Substitutions in a minibinder against a Bacteroidota glycosyltransferase

A phenylalanine in a target loop is the landmark of this site, which also spans neighbouring helices. The target is a glycosyltransferase from Bacteroidota, possibly a single domain of it, and the binder has 82 residues. All structures and binding changes here are computed, and none is measured in the lab.

Target sequence: MKNDFTKKCPELKENNYLLFLSRVHEKKGIDLLIKAYSKIFKETLKGSKIEIPKLVIAGPGLDTTYGQQMVDLITTLELPTDIVLFVGMLTGNAKWGAFYGCEAFVLPSHQENFGIALVEALACSKPVLISNKINIWREIESAGGGFVADDSIEGTENSLVRWIALTKQEKSIISKKARYTFEQYFTVSGATEKLSNLIIVSN

Starting binder: MEDLKPIKEYKLPKDKDGNPRRAILSQPTSDFGDGKYFIVVANYNSNDEIDSPVIVMVDDKKEAEKAIKLFKKILEKELKKQ

Structure prediction before any mutation:
């Protein structure tokens, strides 16, 4: 699975990366992500020794006006062409390889009814860095499977800075909590417990 | 549904306010989850819009269908208690 992804993204080589996987669309906050990432990258160049992961943006919609604006935004922000990678739509083993290989999944969406890619990331034990506009954000925050912030450049930046500042051990703990979040809320047994309770279900 | 392609809908007991509920067996629209299935337990509000869904990922279609039967039975018991 990881090999199937690395074949589609040879520029990544063996670098660590954050994964965005969704349709390239205004509602998904790709502009927020790129702008926040750019600020952090530029701070790193000012003498920080903190190594930051690359950013992989996967999904359909690059051929739209908005998709092209996002590609152009990399140039406008004067980012290197190999630090933010637009890989197009991923399917099958390449998609799962991208999840398994990432440090964390990022989705600063302005609106998400279901957050399917988020659930898939949690199933792969991947921490999620999301907005509070994704309907399942409370489950993430309650179980510790990731970070929740406003759907803004500042909120996205704060989540990224917080993630990058963690030690390898701290990241590993959150990765275990990501799997726990999946098992608690997004499995048959978890849903059975939720549906059986007359007690308040977390929003 | 934005990211899901529905396969089959199942009626579930209405909620206490008489709003309809459904279990929607689905797969991702772009083959993103090949071999995975999703159950959405959808609560419809007065505007016929899905509100507060319960989302479940399942590896096997038969397992998903069994789970939907179980959810229906649970919700039937809950309705009788109230």
């Amino acid at each position: 699975m990881k090999n199937d992804f690395t074949k589609k993204c040879p520029e990544l080589k063996e670098n660590n990366y954050l994964l965005f996987l969704s349709r390239v669309h205004e509602k998904k906050g790709i502009d927020l992500l790129i702008k926040a990432y750019s600020k952090i990258f530029k701070e790193t160049l000012k003498g920080s020794k903190i190594e930051i992961p690359k950013l992989v943006i996967a999904g359909p919609g690059l051929d739209t006006t908005y998709g092209q604006q996002m590609v152009d935004l990399i140039t406008t922000l004067e980012l290197p062409t190999d630090i933010v990678l637009f890989v197009g739509m991923l399917t099958g083993n390449a998609k799962w390889g991208a999840f398994y290989g990432c440090e964390a999944f990022v989705l600063p969406s302005h609106q998400e009814n279901f957050g399917i890619a988020l659930v898939e990331a949690l199933a792969c034990s991947k921490p999620v860095l999301i907005s509070n506009k994704i309907n399942i954000w409370r489950e993430i925050e309650s179980a510790g499977g990731g970070f929740v912030a406003d759907d803004s450049i500042e909120g996205t930046e704060n989540s990224l800075v917080r993630w990058i500042a963690l030690t390898k051990q701290e990241k590993s703990i959150i990765s275990k909590k990501a799997r726990y979040t999946f098992e608690q809320y997004f499995t048959v047994s978890g849903a059975t417990e939720k549906l059986s309770n007359l007690i308040i279900v977390s929003n | 549904m934005e990211d899901l392609k529905p396969i089959k809908e199942y009626k579930l007991p209405k909620d206490k306010d008489g709003n309809p509920r459904r279990a929607i067996l689905s797969q991702p629209t772009s083959d993103f989850g090949d071999g995975k299935y999703f159950i959405v337990v959808a609560n419809y509000n007065s505007n016929d819009e899905i509100d507060s869904p319960v989302i479940v990922m399942v590896d096997d279609k038969k397992e998903a269908e069994k789970a939907i039967k179980l959810f229906k039975k649970i919700l039937e018991k809950e309705l009788k208690k109230q």

Each design is compared with the parent sequence, the best one so far. Substitutions always belong to the binder.

1. Problem: Is N43R/S52K predicted to weaken or strengthen association with the target? Solution: It strengthens it. Both strand positions gain a positive charge, but neither touches the target consistently before or after, and binder Phe32 loses a backbone hydrogen bond to target Lys95. The contacts do not explain the gain. This design becomes the parent sequence.

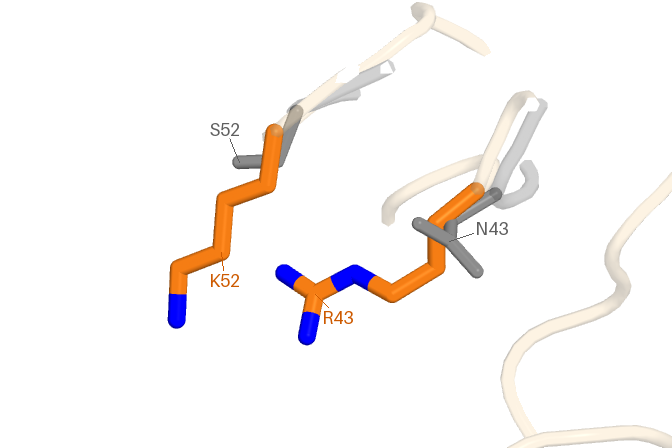
N43R/S52K has no target residue near enough to draw; close-ups show old side chains in gray, new ones in orange and target residues in blue. Dashes in these pictures mark polar contacts in a single prediction; the text follows the consensus of the predictions, so the two can differ.

2. Problem: Does K36E/E78H make the modelled association less stable? Solution: Yes, less stable. In a binder loop, Lys36 lies against target Trp96, which the shorter, acidic Glu36 only grazes. On the binder helix, His78 keeps the glutamate's contact with target Ile199. The loosened tryptophan contact is a plausible cause, though it is not tested alone. The parent sequence stays.

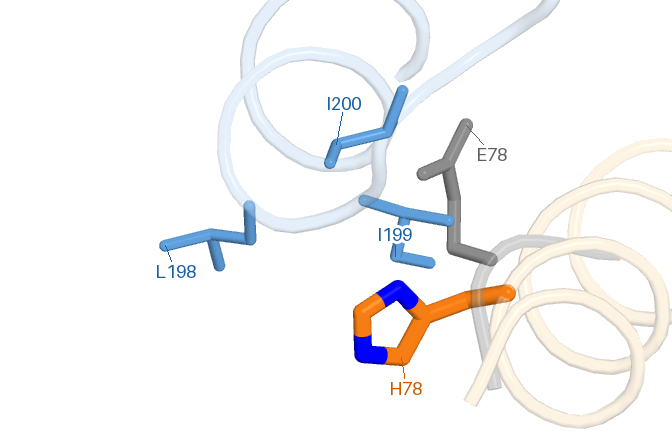
E78H beside target Leu198, Ile199 and Ile200.

3. Problem: Weaker or stronger in prediction: the binder with F71L/E78D? Solution: Much weaker. The ring of binder Phe71 covers Val188, Ala191 and Leu195 on a target helix, whereas Leu71 reaches only Thr192. Asp78 trades contact with target Ile199 for a hydrogen bond to Ser196. Both changes give up nonpolar contact, which the new bond apparently cannot repay. Neither is kept.

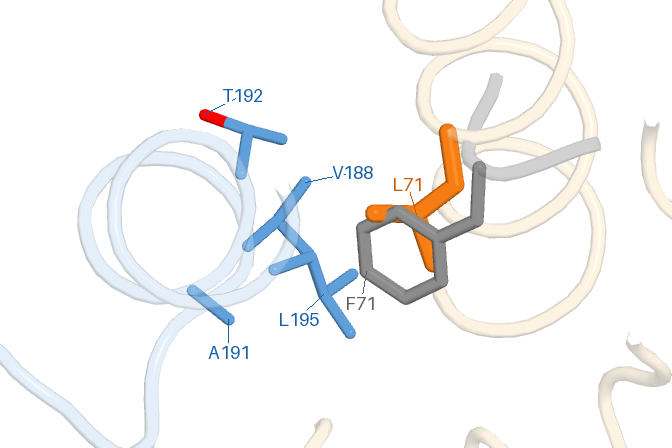
F71L with target Val188, Ala191, Thr192 and Leu195.

4. Problem: Can you tell whether E2M/I74H improves the predicted affinity? Solution: Affinity drops. Binder position 2 merely brushes target Asn113 either way. His74 keeps the isoleucine's contact with target Thr192 and adds a hydrogen bond to its backbone, but binder Phe71 loses target Ala191. The bulky imidazole may unsettle the fit between the helices. The parent sequence stands.

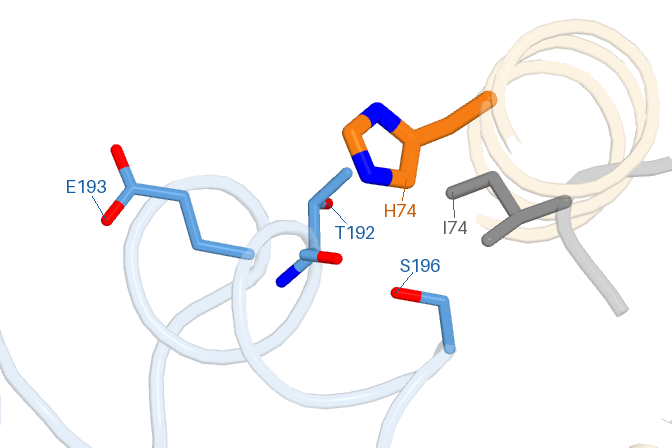
I74H near target Thr192, Glu193 and Ser196.

5. Problem: Is P28L/I74A predicted to bind more strongly? Solution: No, it appears to bind more weakly. On a binder strand, Leu28 meets target Ile116 more fully than proline does, but Ala74 no longer reaches target Thr192. Binder Phe38 and Val54 also lose target Val119 and Lys194, respectively. These losses may outweigh new contacts by binder Phe32 and Asp34. Both substitutions are dropped.

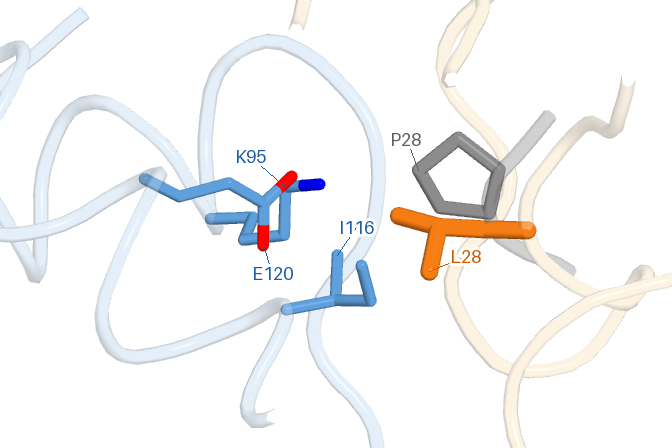
P28L with target Lys95, Ile116 and Glu120.

6. Problem: After K16L/E78L, how well is the binder expected to bind? Solution: Probably about as well as before. Leu16, in a loop, gives up the lysine's contact with target Ser202, while Leu78 keeps target Ile199 and adds Ser196. The effects may cancel, or both may be small, and position 78 seems not to need its charge. The parent sequence is unchanged.

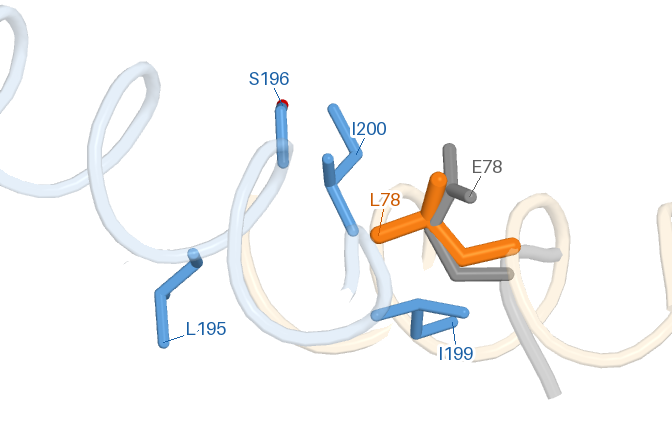
E78L among target Leu195, Ser196, Ile199 and Ile200.

7. Problem: Does L70F/F71E weaken or strengthen the computed association? Solution: It weakens it greatly. Glu71 abandons target Val188, Ala191 and Leu195 and lies against Ile199. Phe70 loses even the leucine's light touch on the target helix, and binder Ile74 leaves target Thr192. A carboxylate is presumably ill suited to the nonpolar patch that Phe71 covers. The design is set aside.

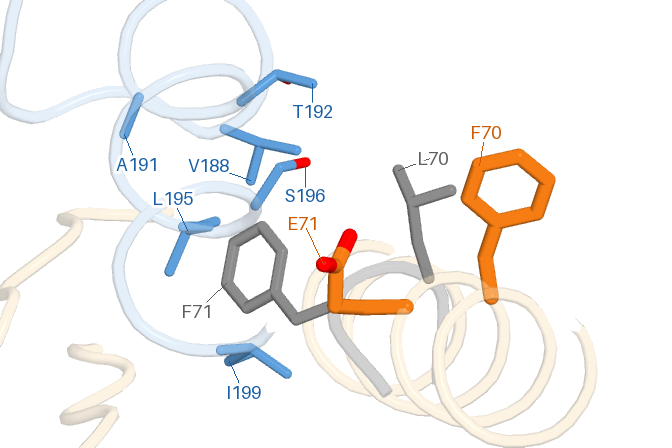
L70F/F71E along target Val188, Ala191, Thr192, Leu195 and Ile199.

8. Problem: Does L4I/D31V make the predicted association less stable? Solution: No, stability is about the same. Ile4, on the binder's first strand, keeps target Ile116 and adds Phe114. In a binder loop, Asp31 hydrogen-bonds to target Gly92 and Trp96 and forms a salt bridge with Lys95, but sits near the like charge of Glu120. Val31 rests against target Arg23 and Pro60 instead. The new packing and relief from repulsion may balance the lost bonds. Neither is carried forward.

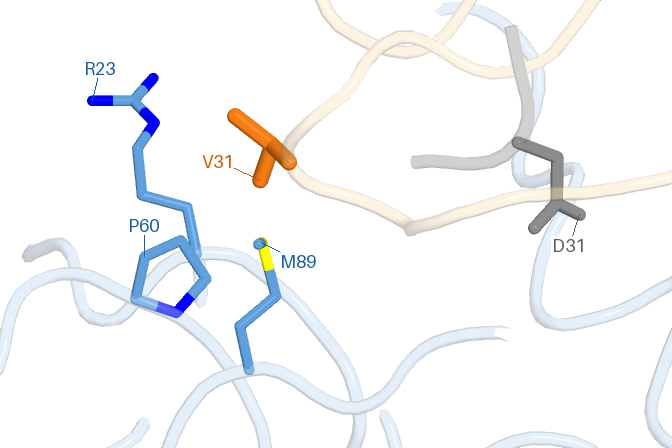
D31V with target Arg23, Pro60 and Met89, the old binder laid onto the new pose.

9. Problem: Weaker or stronger in the model: the binder with V54T/L70F? Solution: Weaker. Binder Val54, on the fourth strand, nestles against target Ala191 and Lys194, which Thr54 hardly reaches. This time Phe70 does contact target Thr192. Threonine resembles valine in shape, so its hydroxyl may be the trouble, although Phe70 could share the blame. The parent sequence remains.

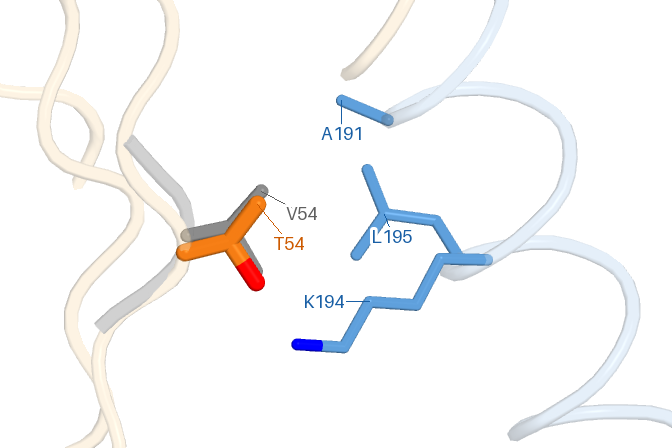
V54T beside target Ala191, Lys194 and Leu195.

10. Problem: Would you say S30L/K36L/V56K improves the computed affinity? Solution: No, it drops sharply, and the binder cannot be placed reliably, so the new contacts are unknown. In the parent sequence, Ser30 hydrogen-bonds to target Lys95, Lys36 meets target Trp96, and Val56 sits against target Thr187 and Val188. A long, charged lysine could disrupt that last fit, but any of the three may be responsible. None is retained.

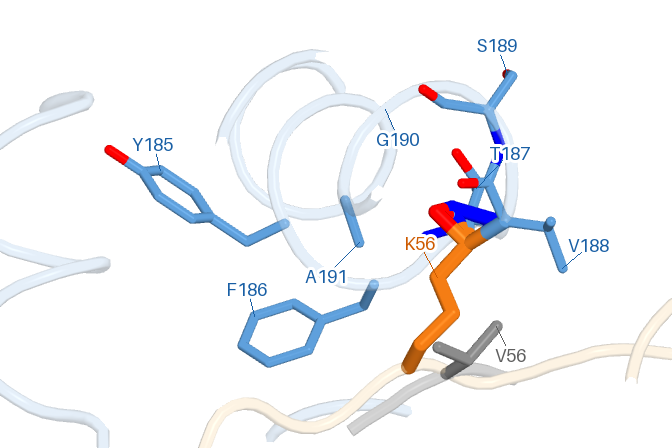
V56K near target Phe186, Thr187, Val188 and Ala191.

11. Problem: Is L4A/P53Q/Q82V predicted to bind more strongly? Solution: No, it appears to bind far more weakly. Ala4 scarcely reaches target Ile116, the leucine's partner. Pro53, on the fourth strand, lies against target Phe114, which polar Gln53 only skims. At the binder's end, Val82 loses the glutamine's hydrogen bond to target Asn203. Thinner nonpolar packing probably contributes, but the three losses cannot be separated. The parent sequence stays.

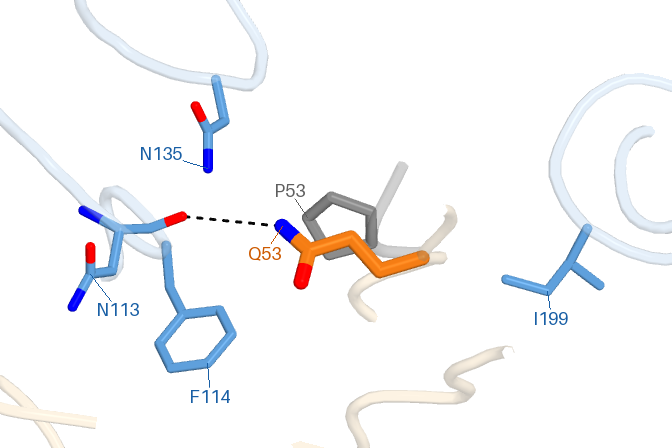
P53Q with target Asn113, Phe114, Asn135 and Ile199.

12. Problem: After K16L/I55T, how well should the binder bind, by prediction? Solution: Probably less well than before. Leu16 again lets go of target Ser202. Thr55 exchanges the isoleucine's packing against target Phe114 for a hydrogen bond to its backbone, and binder Phe38 loses target Val119. Since K16L also appears in the neutral design 6, suspicion falls on putting a small polar side chain in these hydrophobic surroundings. The design is discarded.

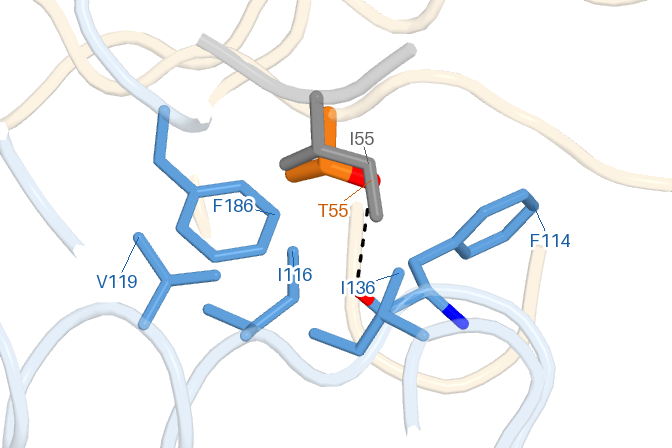
I55T among target Phe114, Ile116, Val119, Ile136 and Phe186.

13. Problem: Does M1L/K36A/F38V weaken or strengthen the modelled association? Solution: It weakens it greatly. Leu1 gains target Phe114, but Ala36 loses target Trp96. On the binder's third strand, Phe38 spans target Ile116, Val119 and Glu120, while Val38 retains only Ile116. Shrinking two neighbouring side chains likely leaves this surface poorly covered. The parent sequence stands.

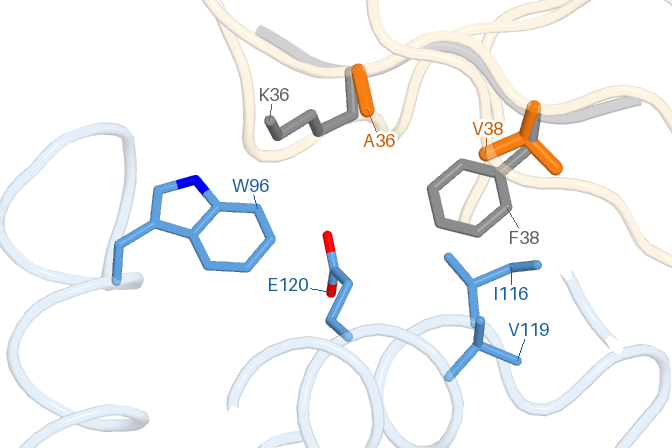
K36A/F38V with target Trp96, Ile116, Val119 and Glu120.

14. Problem: Does P28W/V56L make the computed association less stable? Solution: Yes, far less stable. Trp28 presses against target Ile116 and Glu120, which proline only brushes, and binder Phe38 loses target Val119 and Glu120. Leu56 shifts from the valine's partners, target Thr187 and Val188, to Phe186 and Ala191, while binder Phe71 loses Ala191. Each larger side chain may be crowding a phenylalanine. Neither is kept.

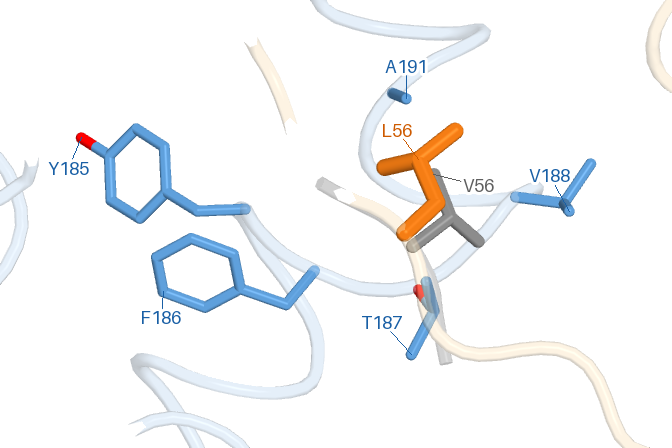
V56L beside target Phe186, Thr187, Val188 and Ala191.

15. Problem: Weaker or stronger in prediction: the binder with K16L/D34S/P53F? Solution: Stronger. Phe53 keeps the proline's contact with target Phe114 and extends to Asn135 and Ile136, while binder Ile55 gains target Phe186. Leu16 loses target Ser202, and loop position 34 has no consistent partner either way. The broad aromatic ring is the likeliest contributor, though it is not isolated. All three enter the parent sequence.

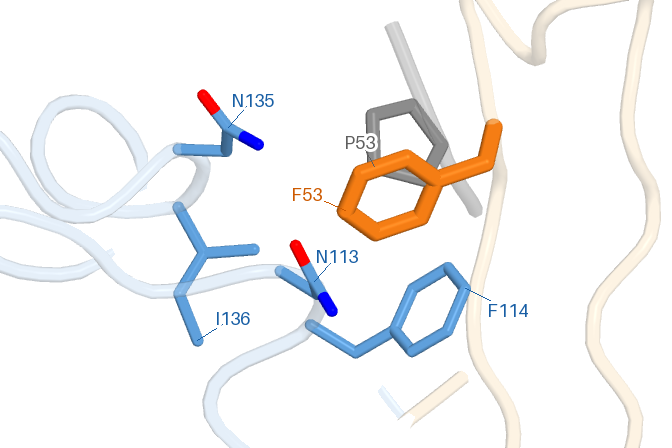
P53F with target Asn113, Phe114, Asn135 and Ile136.

16. Problem: Can you tell whether K52N/M57V improves the modelled affinity? Solution: Affinity drops. In the current parent sequence, Lys52 hydrogen-bonds to the backbone of target Val201, whereas Asn52 only grazes target Ile199. Val57 preserves the methionine's contact with target Phe182 and its backbone hydrogen bond with Phe186, but loses Val119. Reach may matter at either position. Both substitutions are dropped.

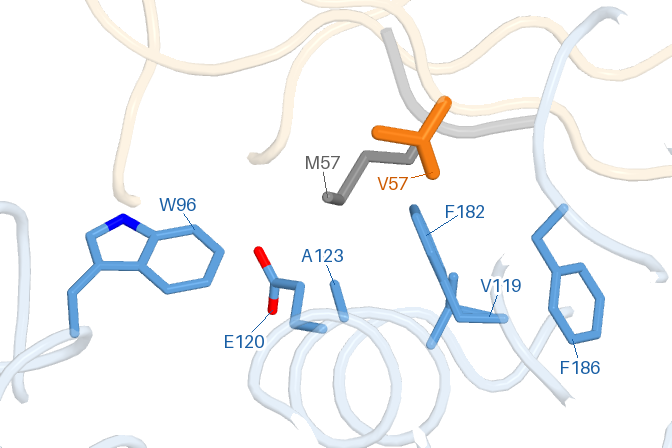
M57V among target Trp96, Val119, Glu120, Phe182 and Phe186.

17. Problem: Is E2Q/I55L predicted to bind more strongly? Solution: No, it appears comparable. Gln2 gives up the salt bridges that Glu2 now makes with target Arg23 and Lys28. Leu55 keeps target Phe114 and swaps Phe186 for Ile116. Unlike threonine, leucine preserves the nonpolar packing, and the salt bridges may be worth little. The parent sequence is unchanged.

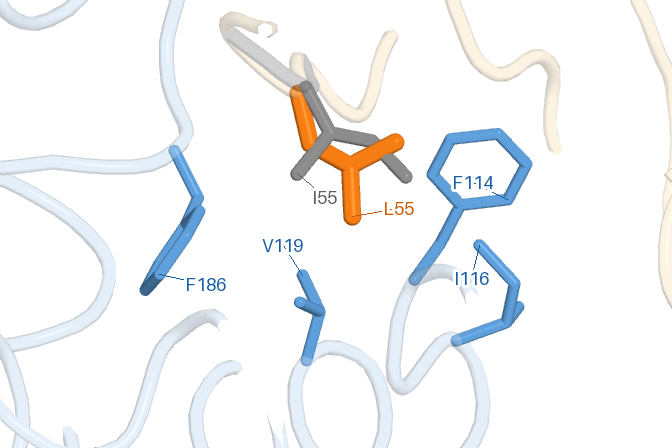
I55L with target Phe114, Ile116, Val119 and Phe186.

18. Problem: After K5D/I74T, how well is the binder expected to bind? Solution: Probably better than before. Strand position 5 stays clear of the target. Thr74 keeps target Thr192 but loses the isoleucine's contact with Leu195. Farther off, binder Asp31 gains target Pro60 and Met89, and binder Phe32 gains target Leu21. Local contacts do not explain the gain, which may reflect a slight resettling of the binder. This design becomes the parent sequence.

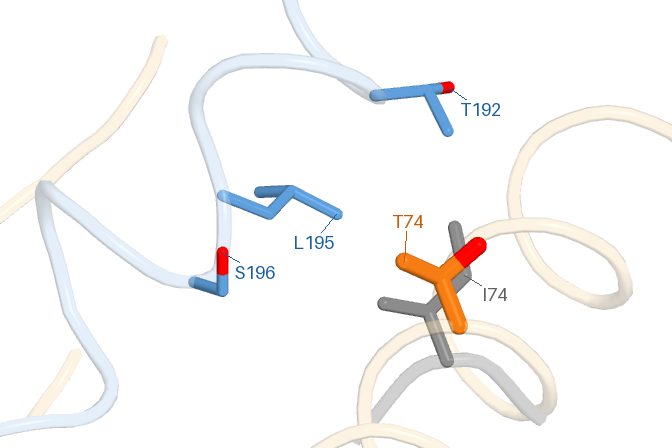
I74T beside target Thr192, Leu195 and Ser196.

The best design overall carries K5D/K16L/D34S/N43R/S52K/P53F/I74T. It is predicted to bind far better than the starting binder, with a confidently modelled interface.

Final binder: MEDLDPIKEYKLPKDLDGNPRRAILSQPTSDFGSGKYFIVVARYNSNDEIDKFVIVMVDDKKEAEKAIKLFKKTLEKELKKQ

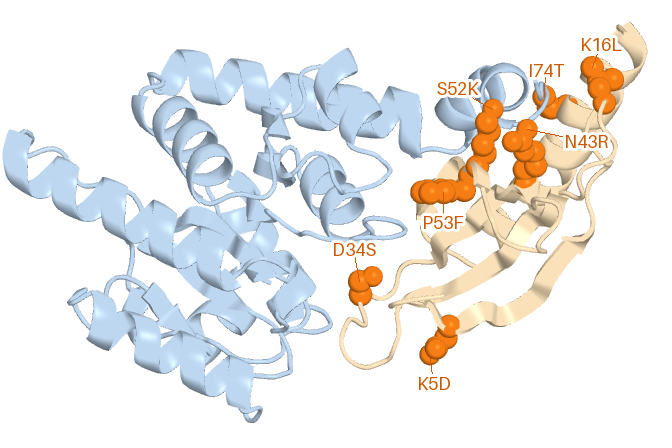
The whole final complex, with the target pale blue, the binder pale orange and side chains that differ from the start as orange spheres.

What does this target want? The predictions favor a broad hydrophobic interface, with the caution that every substitution is tested in company. Around target Phe114 and Ile116, they favor phenylalanine at binder position 53 and leucine or isoleucine at 4 and 55. Binder Phe38 and Met57 cover target Val119 and Glu120, with Met57 also bonding to the backbone of target Phe186. Along the target stretch from Thr187 to Leu198, the preferred binder residues are compact valines at 54 and 56, aromatic Phe71, and threonine at 74, where the histidine and alanine designs fare worse. At the edges, the favored designs keep binder Lys36 against target Trp96 and retain Lys52, while binder positions 16 and 31 appear tolerant.

The predictions argue against shrinking binder Leu4, Phe38 or Phe71, enlarging Pro28, Val56 or Leu70, and placing polar or charged side chains at 53 through 56 or at 71. Where a substitution trades nonpolar packing for a hydrogen bond, as I55T and E78D do, the design is predicted to bind more weakly.